Designing a minibinder for a bacterial PIG-L family deacetylase

The target is a bacterial PIG-L family deacetylase: MKLLAIGAHYDDCVFGIPGTLLRAANQGHHVTILSVIGNYRNWAPVGEDRQDALIEGTTTLCRERGVEARFLNYQSMGVEVNESSKRAVAEVVAEEKPDVGFLLWPWDSHPDHEVVSQLSKAAFNWSGAILGEDRGIRPPRRLYYYDNGPRHTTGFEPDTFMDVEDVSSDALDWLSSLMGLALGPDIGRTAAPIEAKRVLAAYRGQSCGVRFAEAFKSFQNYPTDVLSF

The starting binder is: SRRRRRRRIREVIALLKAYQAELKRLAENGDREEFERIKDSREYLEALYFLQAHADGDDWDFLDDFFADLKILAEFLDAFA

Modelled complex:
Amino acid sequence: MKLLAIGAHYDDCVFGIPGTLLRAANQGHHVTILSVIGNYRNWAPVGEDRQDALIEGTTTLCRERGVEARFLNYQSMGVEVNESSKRAVAEVVAEEKPDVGFLLWPWDSHPDHEVVSQLSKAAFNWSGAILGEDRGIRPPRRLYYYDNGPRHTTGFEPDTFMDVEDVSSDALDWLSSLMGLALGPDIGRTAAPIEAKRVLAAYRGQSCGVRFAEAFKSFQNYPTDVLSF
Amino acid sequence: SRRRRRRRIREVIALLKAYQAELKRLAENGDREEFERIKDSREYLEALYFLQAHADGDDWDFLDDFFADLKILAEFLDAFA
Repeated sequence: MKLLAIGAHYDDCVFGIPGTLLRAANQGHHVTILSVIGNYRNWAPVGEDRQDALIEGTTTLCRERGVEARFLNYQSMGVEVNESSKRAVAEVVAEEKPDVGFLLWPWDSHPDHEVVSQLSKAAFNWSGAILGEDRGIRPPRRLYYYDNGPRHTTGFEPDTFMDVEDVSSDALDWLSSLMGLALGPDIGRTAAPIEAKRVLAAYRGQSCGVRFAEAFKSFQNYPTDVLSF
Repeated sequence: SRRRRRRRIREVIALLKAYQAELKRLAENGDREEFERIKDSREYLEALYFLQAHADGDDWDFLDDFFADLKILAEFLDAFA
């Protein structure tokens, strides 16, 4: 299958659903992360000097794990919902033609997360109409909301869970490596989001009887063919 | 209410401070089994989730420091192996 996960920042998908993406990649599925924000020059930890290294380092870390990383060029704290941004995200979705899509939960305190959630929803469901051409583009067969944890999120009530125990260590290593690209090897600063992710995954696991889980809200009700009673 | 929420936050912070002290003691003694049991326990996880969902101001500083300490303690335990 082809999976496309859309985040705002370079690390959003790797905080939210790294285990799900690793499981899919390890099974031979084509996994792509789109980060809508690719310009971090106005963000102090990165600035002009580390911008290229951030993008290249993120791409390399993802490729090492069988995941393709793509970036649009929107600026941190500068992305808006408009005709240009809708077209840019729609073009990526139209090129990728994903079977499964993942997007940020819209009720999020971070303004970039809110904007990118809206852009992602429009692109996954309406890319043909946005681009003004019929390329046989259809919405993904499955579309799921994910969140970036309770610090940002309100009203997220998941109905779908992925068991990620087998990849939990690799998922946290991936997140740690990404965080280190911007924040450096300061163990105190890069350690906090790693433990926050571990706690979130463990908390989600309690909802579905596994040690570690990643949680989703289905975009709509989806049928199953595995009911056997 | 806002007053009830602040009281609950203070109670949760007090609980987490007690866990932090115990987890440090366990890590220093190399007691990995009990250290991991606490980190996977319902009360511990619910406290951390609640605080993350309701924290403001100084609560965030406490929480960030708490998470950073836990990673360091876990790495210290790994060095016992």

All structures and outcomes here come from computation, and none has been measured.

Does E36A+L63N bind the target less well than the starting design, our running best? Yes, less well by prediction. The binder's Glu36 only grazes target Arg211, Ala36 holds no contact, and position 63 has none before or after. Binder Lys39 also stops resting against target Arg198, which may contribute, but neither mutation can be singled out.

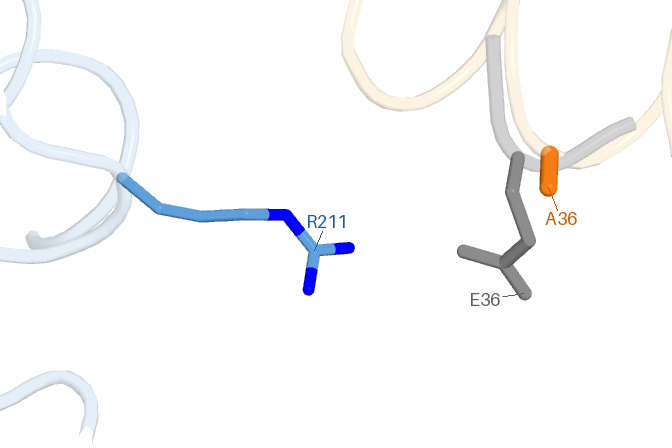
E36A beside target Arg211, with the old side chain gray, the new one orange and target residues blue. The close-ups each come from a single predicted structure, whose polar contacts are dashed; the text goes by what most predictions agree on, which may be fewer bonds.

Does R42H leave binding better or worse? Neither; predicted binding is about equal. Arg42, in the binder's third helix, brushes target Gln206, and histidine forms a hydrogen bond there. The bond brings no evident gain, so the starting design stays.

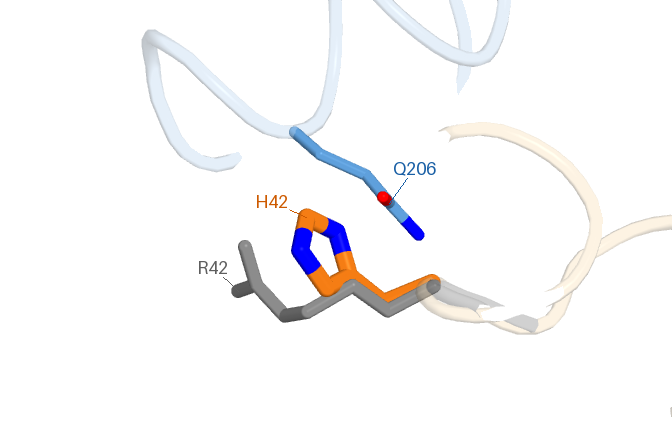
R42H beside target Gln206.

What happens to affinity with E36S+A68M? Predicted affinity falls sharply, and the binder can no longer be placed reliably. Besides Glu36's light touch on target Arg211, the pair alters Ala68, which skims target Gly188, Ala191 and Ala192 from the fourth helix. Methionine might crowd that spot, though it is not tested alone.

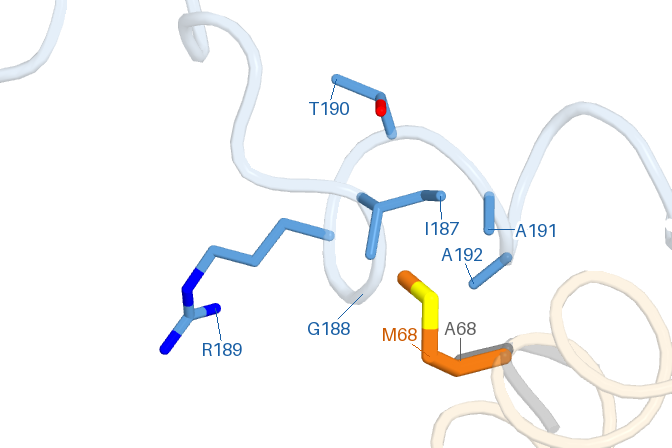
A68M overlaid on the earlier pose, near target Gly188, Ala191 and Ala192.

What's the verdict on D40T+E46D? Unfavorable: much weaker predicted binding, with no dependable bound structure. Asp40, in the binder's second helix, forms salt bridges with target Arg198 and Arg211, while Glu46 just reaches target Tyr203. Threonine may give up those bridges without offering anything in return, but the shorter acid at 46 could matter too.

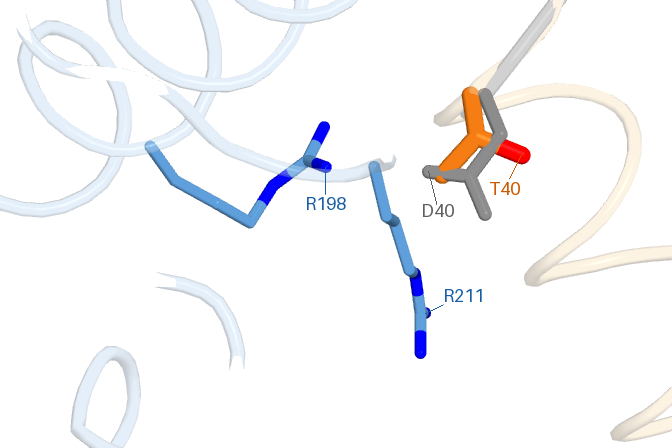
D40T overlaid on the earlier pose, near target Arg198 and Arg211.

Does R42D make the binder stickier? No, it is predicted to be less sticky. Both side chains only brush target Gln206, so the contacts don't explain the loss. Perhaps the reversed charge, or aspartate's low helix propensity, is responsible.

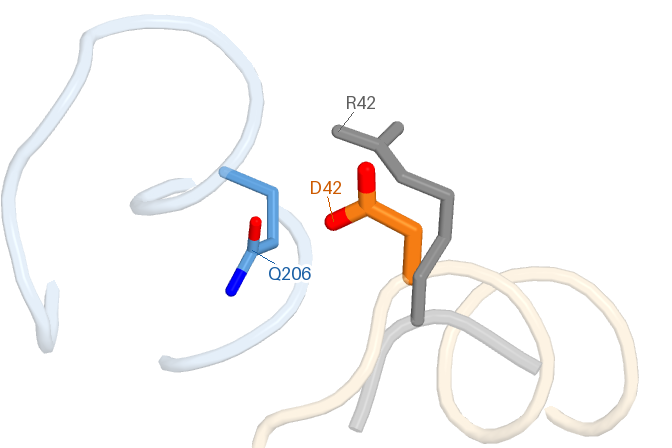
R42D beside target Gln206.

Does Y49N bind less well than the running best? Yes, far less well in the model, which leaves the binder's placement uncertain. Tyr49, in the third helix, lies against target Pro150, Leu200 and Tyr203. A small polar amide probably cannot cover this hydrophobic patch as an aromatic ring does.

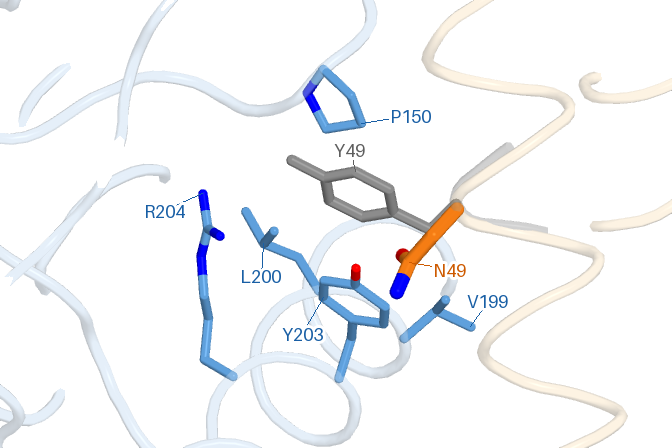
Y49N overlaid on the earlier pose, near target Pro150, Leu200 and Tyr203.

Is binding better or worse with Y49A+A68Y? Much worse by prediction, again without a trustworthy pose. Alanine removes the ring from that same patch, while tyrosine adds bulk close to target Ala191 and Ala192. The missing ring would fit the Y49N result, but crowding at 68 is also plausible.

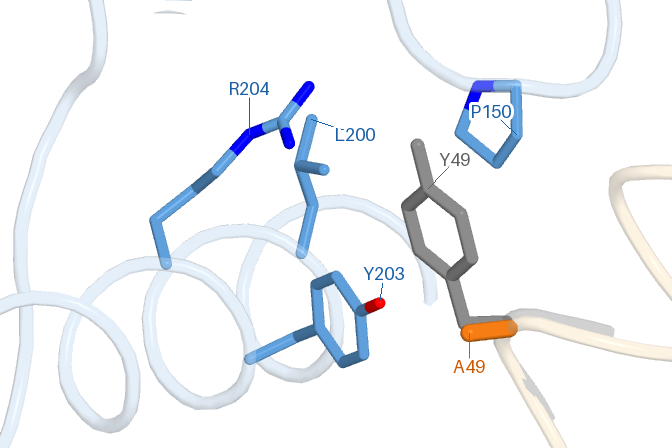
Y49A overlaid on the earlier pose, near target Pro150, Leu200, Tyr203 and Arg204.

How does affinity respond to E36F+D64I? Computed affinity drops steeply. Phe36 finds no lasting contact, and Ile64 trades aspartate's salt bridge with target Arg151 for contact with target Ala192. Binder Glu46 settles against target Tyr203, but Lys39 loses its backbone hydrogen bond to target Arg198, and Leu70 leaves target Glu195. The lost bridge is a reasonable suspect, though not an isolated one.

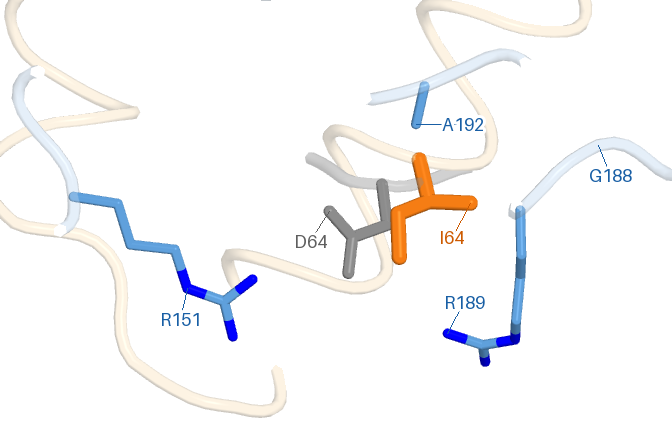
D64I among target Arg151, Gly188, Arg189 and Ala192.

What's the verdict on K39L+F76H? Indifferent: no real change in predicted binding. Leucine keeps Lys39's contact with target Arg198 but gives up the backbone hydrogen bond to it and a salt bridge with target Glu195. It also removes a positive charge beside that arginine, which may offset the losses. Binder position 76 has no lasting contact either way.

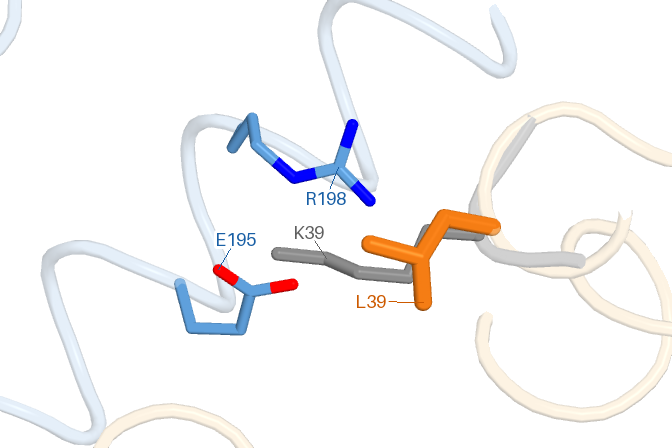
K39L beside target Glu195 and Arg198.

Does K39R+L45E make the binder stickier? No, far less sticky by prediction, and no reliable complex emerges. Arginine preserves the charge at 39, whereas glutamate puts a charge where the third helix's Leu45 nestles against target Val199, Ala202 and Gln206. Burying an acid there seems the likelier problem, though the mutations come together.

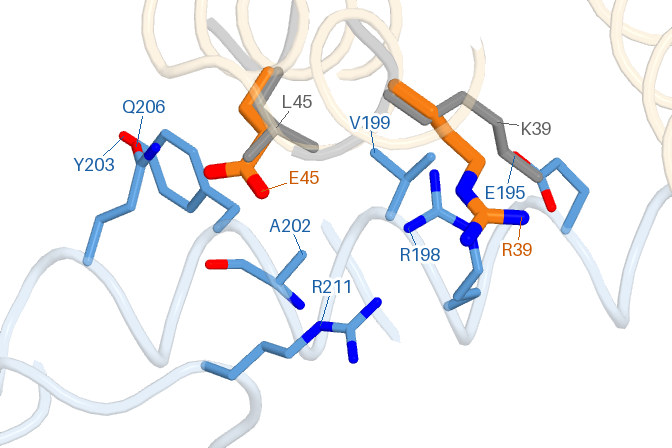
K39R+L45E overlaid on the earlier pose, near target Glu195, Arg198, Val199, Ala202 and Gln206.

Does D40M bind less well than the running best? No, it is predicted to bind better, and it replaces the starting design as the running best. The salt bridges to target Arg198 and Arg211 go, as does binder Lys39's backbone hydrogen bond. In exchange, Met40 fits against target Ala202, Arg211 and Phe212 and makes a backbone hydrogen bond with Gln206. Exposed salt bridges often contribute little, and a long nonpolar side chain apparently gains more by reaching a surface that threonine may be too short to cover.

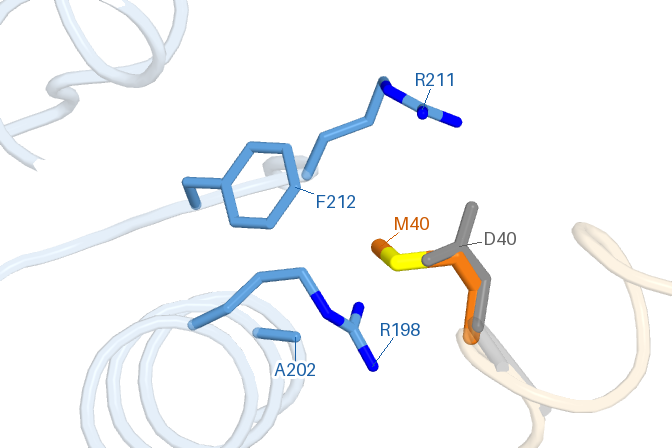
D40M among target Arg198, Ala202, Arg211 and Phe212.

Does A53Q+I72Q leave binding better or worse? Better, as modelled, and both mutations join the running best. Binder position 53 grazes target Pro150 before and after, and position 72 holds no target contact, so the contacts offer no explanation.

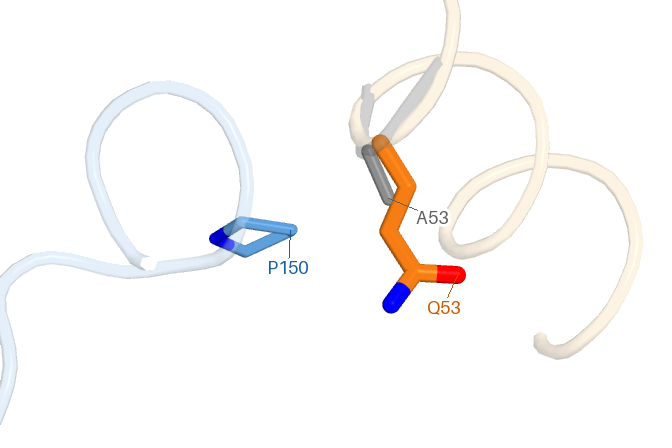
A53Q beside target Pro150.

What happens to affinity with Y49F+D65Y? Predicted affinity holds steady, and the running best stands. Tyr49 by now touches target Arg204 as well as Pro150, Leu200 and Tyr203, and phenylalanine keeps all these contacts, suggesting that the hydroxyl is dispensable. Tyr65 abandons the salt bridge between binder Asp65 and target Arg189, at no evident net cost.

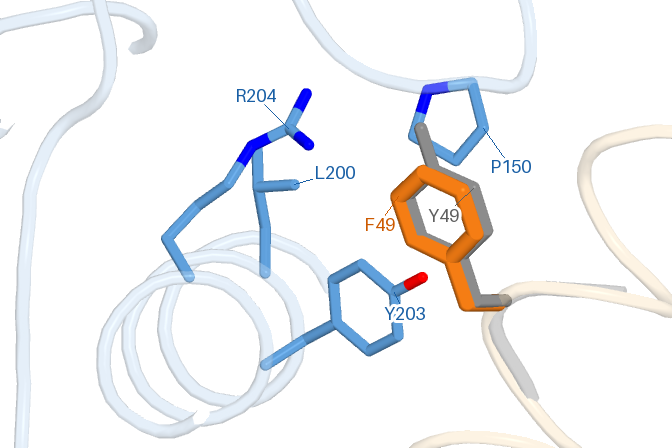
Y49F among target Pro150, Leu200, Tyr203 and Arg204.

What's the verdict on Y49F+A68V? No real change in computed binding, so the pair is not kept. Phe49 again preserves the ring's contacts. Val68 sits against target Gly188 and Ala192, where alanine only skimmed Ala191 and Ala192, but binder Phe67 loses contact with target Val199. A modest increase in size at 68 seems tolerable.

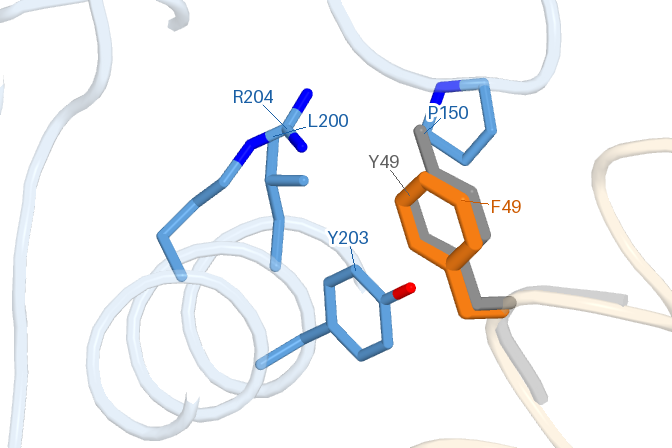
Y49F, from the design with A68V, among target Pro150, Leu200, Tyr203 and Arg204.

Does Y49F+L70M make the binder stickier? Yes, stickier by prediction, and this becomes the running best. Phe49 keeps the same neighbors, and Met70 lies against target Glu195 as leucine did. Nearby in the fourth helix, Ala68 meets target Gly188 and Lys71 gains a salt bridge with target Asp186, although Glu75 comes close to that same negative charge. Since the other Y49F designs are neutral, methionine may be helping the helix settle, but it is never tested alone.

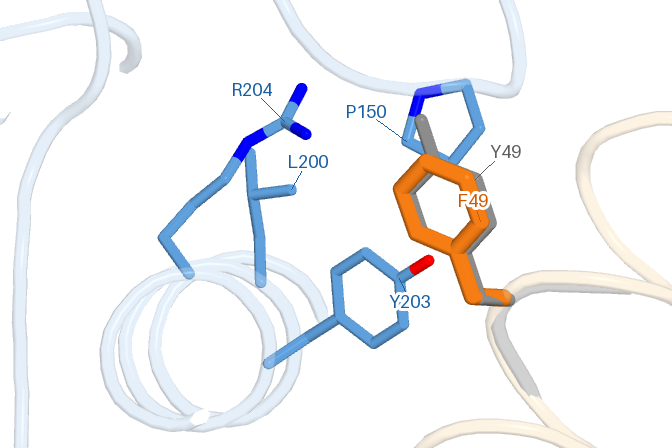
Y49F, from the design with L70M, among target Pro150, Leu200, Tyr203 and Arg204.

Does R42P+A74K bind less well than the running best? Yes, much less well by prediction, with no credible placement. Binder Arg42 only brushes target Gln206 and Ala74 has no lasting contact, so lost contacts explain little. Proline may distort the third helix, though the added lysine cannot be excluded.

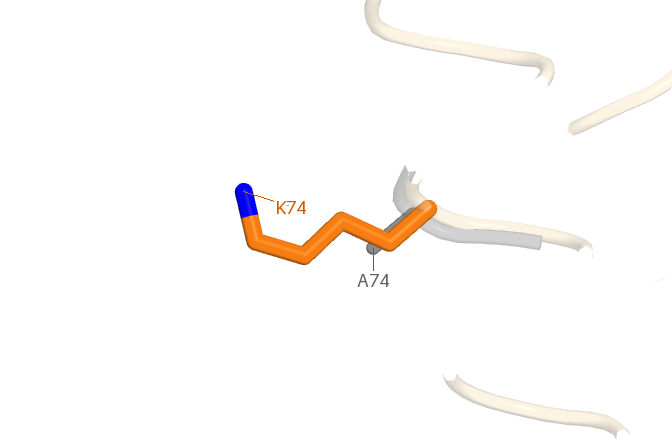
A74K overlaid on the earlier pose, with no target residue close enough to be drawn.

Is binding better or worse with R42Y? Neither; it looks about equal in the model, and the running best is unchanged. Tyrosine leans on target Gln206 more fully than arginine does, but as with histidine, closer contact here brings no evident benefit.

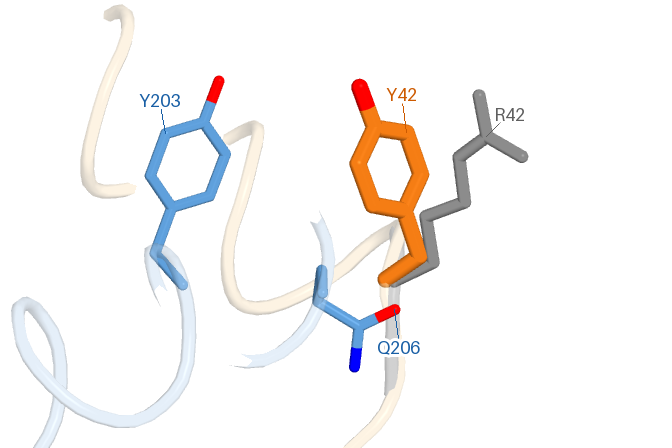
R42Y beside target Tyr203 and Gln206.

The best design overall carries D40M+Y49F+A53Q+L70M+I72Q. It is predicted to bind far better than the start, with a confidently modelled interface. Its sequence is: SRRRRRRRIREVIALLKAYQAELKRLAENGDREEFERIKMSREYLEALFFLQQHADGDDWDFLDDFFADMKQLAEFLDAFA

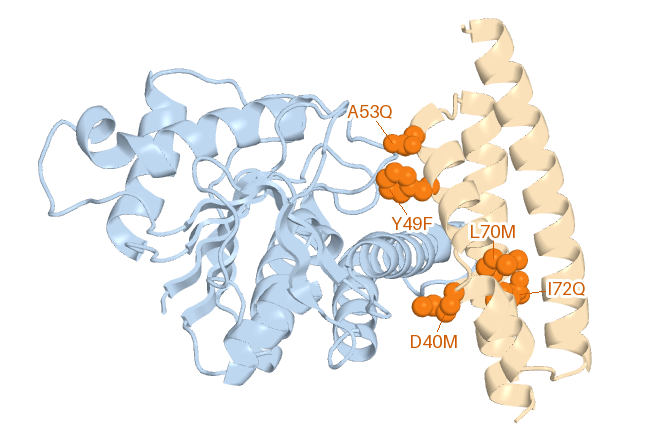
The final complex, with the target pale blue, the binder pale orange and side chains that differ from the start as orange spheres.

So what does this target want? The predictions favor nonpolar side chains along and beside its helix from Ala192 to Gln206. Binder position 40 does best with methionine reaching target Ala202, Arg211 and Phe212. Position 49 wants an aromatic ring, either tyrosine or phenylalanine, over target Pro150, Leu200 and Tyr203. Binder Leu45, Leu48 and Phe67 surround target Val199, and Met70 rests on target Glu195, though their individual contributions are untested.

Around this core, the favored design pairs charges: binder Asp64 with target Arg151, Asp61 and Asp65 with target Arg189, Lys71 with target Asp186, and Lys39 with target Glu195. The bridges from 39 and 65 appear expendable, while the one from 64 is safer kept.

The predictions argue against asparagine at binder position 49 and aspartate at 42. Less certainly, because these changes come in pairs, they also disfavor alanine at 49, a charge at 45, threonine at 40, bulky residues at 68, proline at 42 and replacing Glu36.